# Nanobody design against a bacterial DNA repair methyltransferase

A binder at this site must cover acidic side chains, exposed backbone and hydrophobic patches together, burying the greasy surface without leaving polar groups short of partners. The target is a bacterial methylated-DNA--protein-cysteine methyltransferase, and the binder is a 118-residue nanobody. Every structure and binding effect described here is computed rather than measured.

Target sequence: MRIQTNYYQDTFESPFGKFSIRSSEHAIEEIKFTDFQQKRTHPLIDQCKKQLEEYFNSQRFEFDLPINMNGTPFQKNVWKALCSIPFGHTVSYQSIAIQLNNHTAARAVGAANGQNPIAIIVPCHRVIGKNGSLTGYAGGIQLKQQLLNLEQSMISL

Starting binder: QVQLVESGGGLVQPGGSLRLSCVASGFTVSDYNMNWFRQAPGKEREFVAGVHANGGPTYYADSVKGRFTVSRDDAKNTVYLQMNSLKPEDTGVYYCKRHDLFEPDSLWGQGTQVTVSS

This is the structural model for those sequences.
Amino acid sequence: MRIQTNYYQDTFESPFGKFSIRSSEHAIEEIKFTDFQQKRTHPLIDQCKKQLEEYFNSQRFEFDLPINMNGTPFQKNVWKALCSIPFGHTVSYQSIAIQLNNHTAARAVGAANGQNPIAIIVPCHRVIGKNGSLTGYAGGIQLKQQLLNLEQSMISL
Amino acid sequence: QVQLVESGGGLVQPGGSLRLSCVASGFTVSDYNMNWFRQAPGKEREFVAGVHANGGPTYYADSVKGRFTVSRDDAKNTVYLQMNSLKPEDTGVYYCKRHDLFEPDSLWGQGTQVTVSS
């Protein structure tokens, strides 16, 4: 028998498309690239939407929200390492593997990066192939490029 | 074991300048986004300025843009806040904070008092 937990969800509209946001009563748990879901609002989701709005308007460069991410210890280590990639910068999958003291793990890093439950806030879009290729993104390569372009335009100014 | 210690606050006249320092121990400051906040009496702490990890950009609250500059010296494991053209509304306790999205109890310094009196 599956125990149903309370959760809240809403959709955020960005210049690049819609995102669904899901939270518990205590933390943001998921941001995905979906079009529709039933709304169940919560102050945390409203706060998350405000911070996302600021990000897309080039007024926010880091997020300050409670988050909760379920995953293996390796996945969590990858997701934590993503958060040290500066706004407007990119790194390779190999660079993350080296940071985690596991220089042979680039493919496993890529898999964990793709399983990031909280898009944008945990910046998996900032990891690219060593040759500069975008390789993949859950919301599509076009969206990944749009996010990188947005961030890089702020640093160039 | 890890800590942040701010210094450099004081009493200054409007239009004056101060430089605050935040010395980190127990961790490498360049690995983290580092922020300055301030708190006036009876008010909530408010963001002032920040610098991203690993050579990332700086950013500022609108109220201090053009007057304040945040920087870090990795050799000294120290973050600075240069405050120019100070105004009475800049008065408050200034705190250094290490940003860590994955640890809900963020690391804060003890604060340093800045008083701008006309």

Numbering is sequential along each chain, not by an antibody scheme. Each candidate is built on, and compared with, the incumbent, the best design so far. All replacements are in the binder.

## The CDR2 and CDR3 loops

Introducing p.Asn54Val and p.Phe102Leu greatly decreases the binder's predicted affinity. In the starting design, Asn54 in CDR2 hydrogen-bonds to the backbone of target Ser84 and rests against target Pro86. Phe102 in CDR3 covers a largely hydrophobic target patch of Ile67, Met69, Trp79, Lys80 and Cys83. The candidate cannot be placed reliably, so its contacts cannot tell us which replacement is responsible.

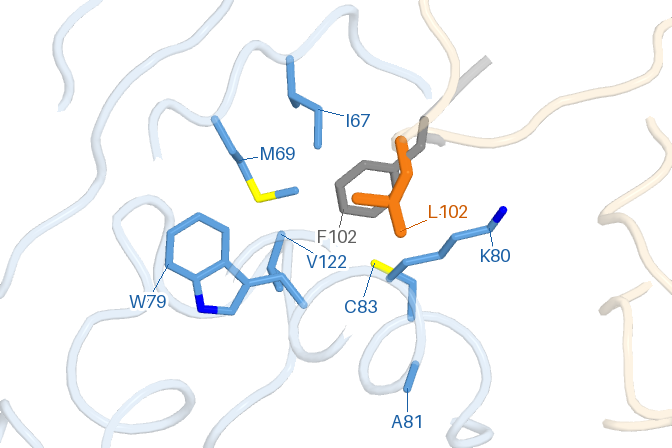
Close-up of p.Phe102Leu, with the old side chain gray, the new one orange, and target residues including Ile67, Met69, Trp79 and Cys83 blue. In every panel, a dashed line is a polar contact in that particular model; the text counts only contacts that most of the models share.

Predicted binding after p.Gly55Asn and p.Lys97Arg is improved, and both pass into the incumbent. Position 55 in CDR2 only grazes target His89, before and after. In CDR3, Lys97 scarcely reaches target Asp64, whereas Arg97 forms a salt bridge with it. Arginine's reach and broad charged head plausibly explain the gain, although neither replacement is tested alone. Elsewhere, binder Asn33 settles against target Glu62, and binder His52 loses its hydrogen bond to the backbone of target Phe87.

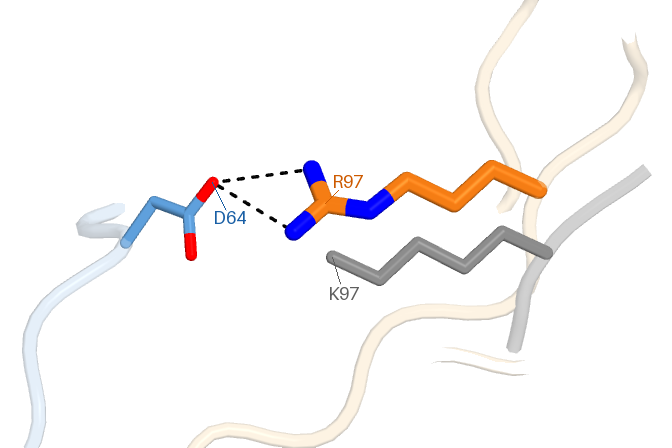
The p.Lys97Arg replacement beside target Asp64.

The p.Pro57Val variant, modelled with the target, is a weaker binder. Pro57 in CDR2 lies against target Phe87 and Ile155, while valine meets target Pro86 and His89 instead. Binder His52 and Asn54 lose their hydrogen bonds to the target backbone, which suggests that proline's rigid ring helps hold the loop in shape.

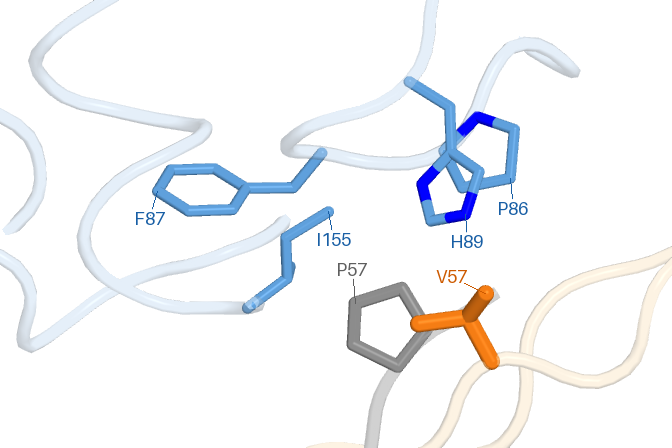
The p.Pro57Val replacement with target Pro86, Phe87, His89 and Ile155.

## Polar contacts and the hydrophobic patch

Following p.Asn35Gln and p.Phe102Ala, the complex is predicted to be far less stable. Asn35 in CDR1 hydrogen-bonds to target Glu62, which the longer glutamine only brushes. Ala102 retains just Lys80 of the target's hydrophobic patch, and binder Asn54 loses its bond to the target backbone. Any of these losses could contribute.

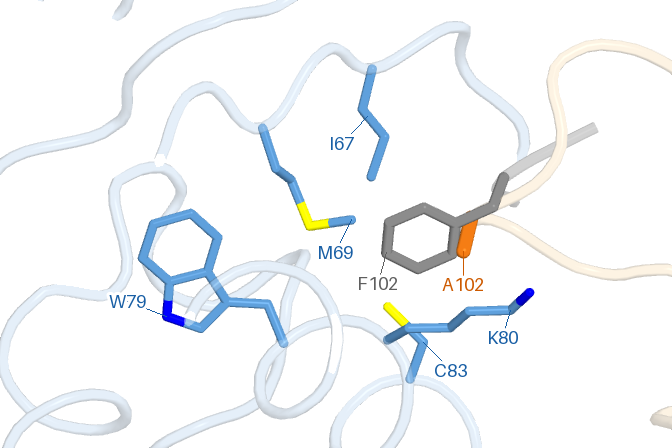
The p.Phe102Ala replacement with target Ile67, Met69, Trp79, Lys80 and Cys83.

As for p.Asn54Val alone, the binder ends up with much worse predicted binding. Valine's side chain cannot reproduce asparagine's hydrogen bond to the backbone of target Ser84, and it finds no lasting contact in exchange. In this pose, the polar link appears important.

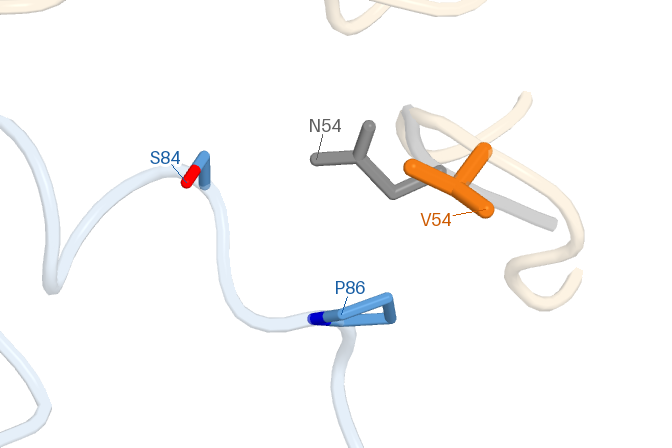
The p.Asn54Val replacement near target Ser84 and Pro86.

Introducing p.Phe102Asp sharply decreases predicted affinity and leaves no dependable pose. A small, charged group replaces the ring that covers the target's hydrophobic patch. The likely costs are lost packing and the removal of water from a carboxylate.

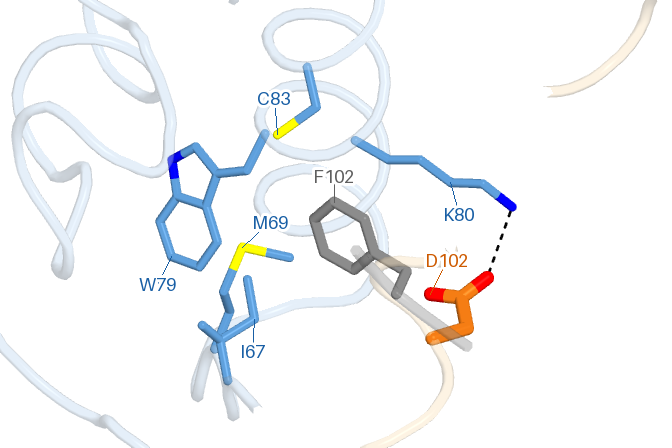
The p.Phe102Asp replacement with target Ile67, Met69, Trp79, Lys80 and Cys83.

## The target's aromatic and acidic loops

Computed binding after p.His52Asn and p.Pro57Ser is greatly reduced. In the incumbent's CDR2, His52 hydrogen-bonds to the backbone of target Phe61 and nestles among target Phe61, Pro86 and Phe87, with Pro57 also against target Phe87. Trading both rings for small polar groups probably sacrifices packing and rigidity, but the candidate's placement is too uncertain to confirm this.

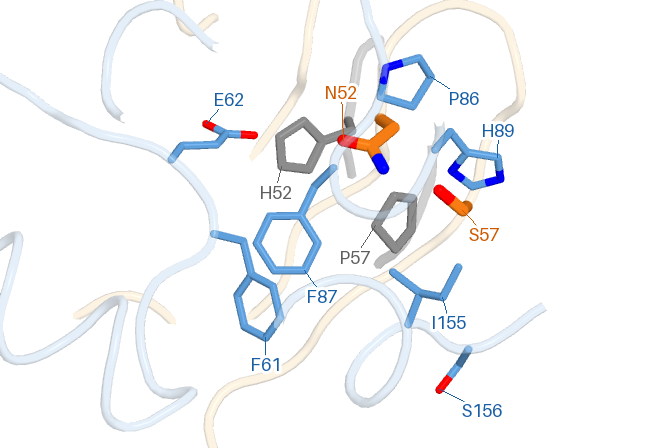
The p.His52Asn and p.Pro57Ser replacements with target residues including Phe61, Pro86, Phe87 and Ile155.

The variant carrying p.Tyr59Met and p.Leu101Arg is modelled as a far weaker binder, with no trustworthy pose. Tyr59 in CDR2 lies against target Phe61 and hydrogen-bonds to target Glu62, a bond methionine cannot donate. Leu101 in CDR3 contacts target Ile67 and Ile121, an unlikely home for arginine's charge. The two effects cannot be separated.

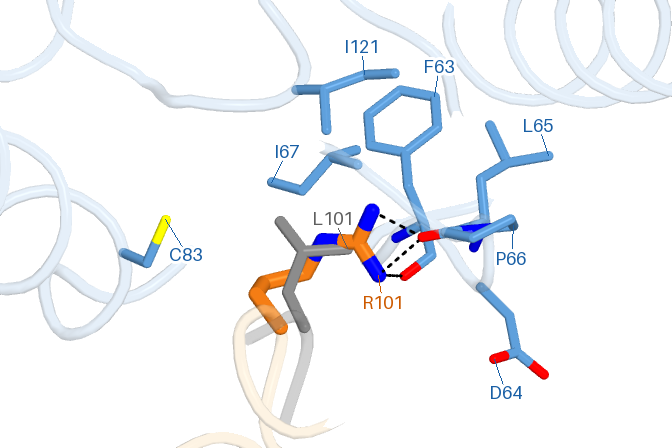
The p.Leu101Arg replacement with target residues including Phe63, Ile67, Cys83 and Ile121.

Following p.Asn54His and p.Arg97His, the computed complex is much less stable and its geometry is unresolved. Histidine is bulkier than Asn54 and may fit poorly beside target Ser84. It is also shorter than Arg97 and mostly neutral, so the salt bridge to target Asp64 is unlikely to survive.

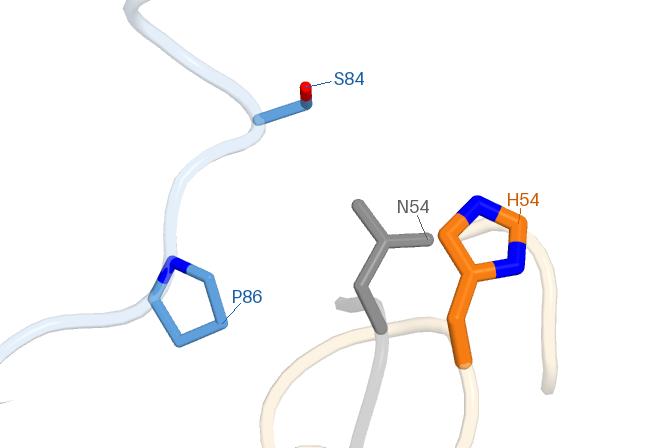
The p.Asn54His replacement near target Ser84 and Pro86.

As for p.Tyr59Asn, the binder is expected to bind worse. Asparagine merely skims target Gln59, Arg60 and Phe61, apparently too short to match tyrosine's packing or its bond to target Glu62. Binder Pro57 gains contact with target Phe61, but binder Leu101 loses target Ile121.

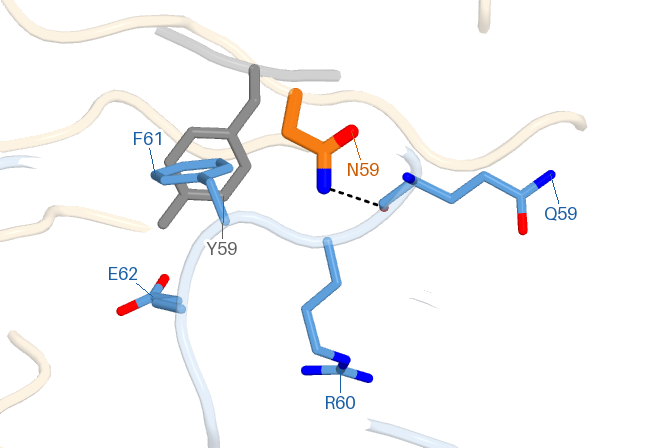
The p.Tyr59Asn replacement with target Gln59, Arg60, Phe61 and Glu62.

## Target Ser84 and the neighbouring patch

Introducing p.Ala53Lys increases predicted affinity, and this candidate becomes the incumbent. Ala53 in CDR2 hardly meets target Pro86, whereas the long lysine lies against target Ser84 and hydrogen-bonds to it. The pose shifts, bringing binder framework residue Phe47 onto target Phe61, binder His52 onto target Ser84, and binder Pro57 onto target Pro86. Binder His52 gives up its backbone bond to target Phe61, and binder Asn54 loses all steady contact. The gain may reflect the whole rearrangement.

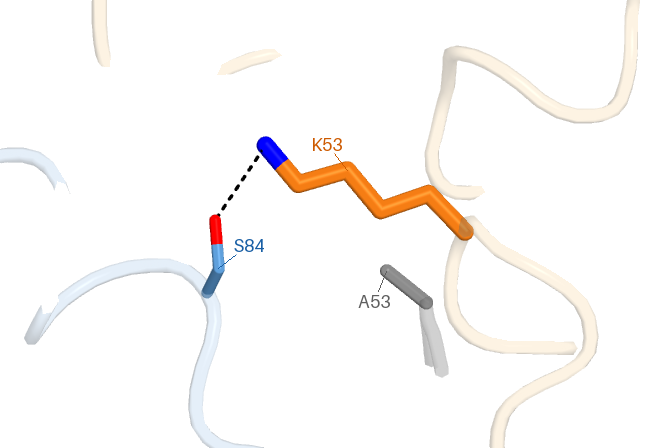
The p.Ala53Lys replacement beside target Ser84.

Predicted binding after p.Leu101Lys is severely reduced, and no reliable pose emerges. Leucine sits against target Ile67 and Ile121, where lysine would presumably have to bury a charge. The same reasoning fits the earlier candidate with arginine here.

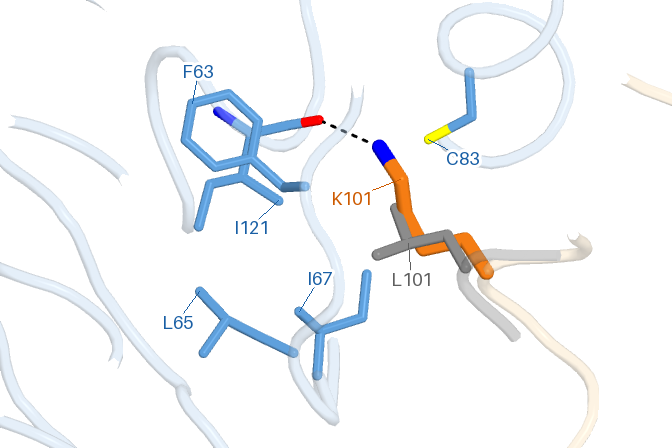
The p.Leu101Lys replacement with target Phe63, Leu65, Ile67, Cys83 and Ile121.

The variant with p.Arg97Lys and p.Phe102Ile, modelled in complex, is a weaker binder. Lys97 now keeps the salt bridge to target Asp64. Ile102 holds target Lys80 and Cys83 but loses target Ile67 and Met69. Reduced packing is the visible difference, though either replacement could be responsible.

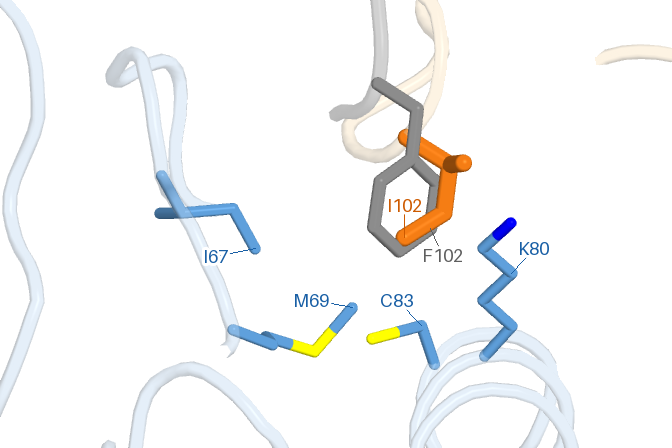
The p.Phe102Ile replacement with target Ile67, Met69, Lys80 and Cys83.

Following p.Asn54Val on this incumbent, the complex is predicted to be more stable, and valine is carried forward. Since the pose shift, Asn54 has no hydrogen bond to lose, which probably explains why the same replacement now helps. Val54 rests on target Ser84 and binder Leu101 gains target Cys83, although binder Lys53 lets go of target Ser84.

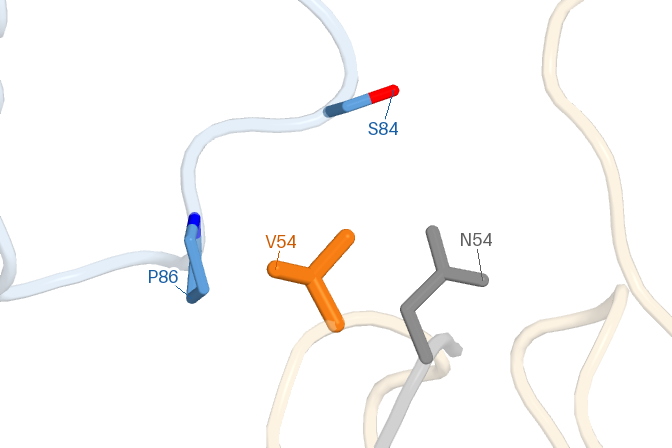
The p.Asn54Val replacement with target Ser84 and Pro86.

As for p.Val54Thr with p.Phe102Leu, the binder ends up with better predicted binding, and both are kept. Threonine resembles valine in shape but adds a hydroxyl. It hydrogen-bonds to the backbone of target Ser84 and touches target Pro86, while binder Lys53 regains its hold on target Ser84. Leu102 keeps target Lys80 and Cys83 but, like isoleucine, loses target Ile67 and Met69. The CDR2 gains may outweigh that loss, but neither replacement is isolated.

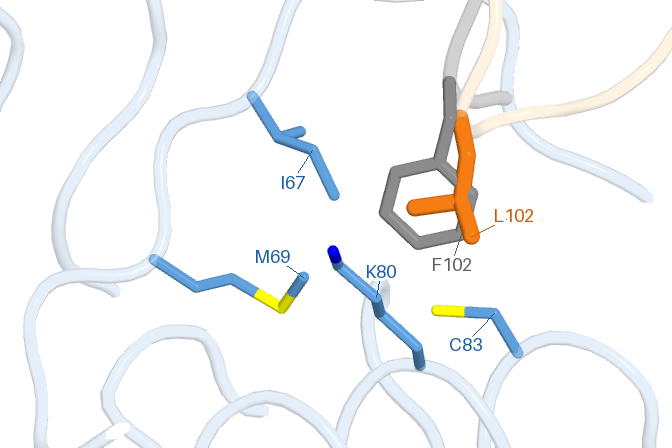
The p.Phe102Leu replacement with target Ile67, Met69, Lys80 and Cys83.

## The whole interface

This last candidate is the best overall and is predicted to bind far better than the start, with a confidently modelled interface. Its net replacements are p.Ala53Lys, p.Asn54Thr, p.Gly55Asn, p.Lys97Arg and p.Phe102Leu.

Final binder: QVQLVESGGGLVQPGGSLRLSCVASGFTVSDYNMNWFRQAPGKEREFVAGVHKTNGPTYYADSVKGRFTVSRDDAKNTVYLQMNSLKPEDTGVYYCRRHDLLEPDSLWGQGTQVTVSS

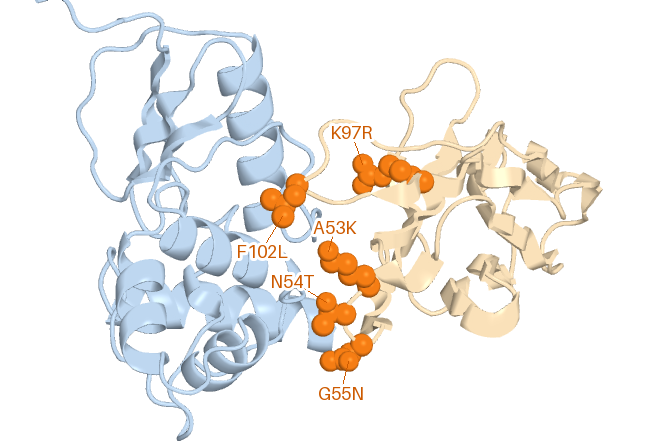
The final complex, with the target pale blue, the binder pale orange, and side chains that differ from the start as orange spheres.

The predictions favor hydrogen-bond donors and positive charge facing target Glu62 and Asp64, supplied by binder Asn33, Asn35 and Arg97, with His99 alongside. They favor rings at binder positions 47, 52, 57 and 59, against the target surface around Phe61, Pro86 and Phe87. Beside target Ser84 they favor binder Lys53 and a small hydrogen-bonding residue at 54, where the preferred side chain depends on the pose.

The hydrophobic patch is best served in these models by binder Leu101 and a sizeable nonpolar residue at 102, either phenylalanine or, alongside Lys53 and Thr54, leucine. The predictions argue against charge at 101 or 102, against replacing the CDR2 rings with smaller or more flexible groups, and against removing a hydrogen bond to the target backbone without gaining contact in return.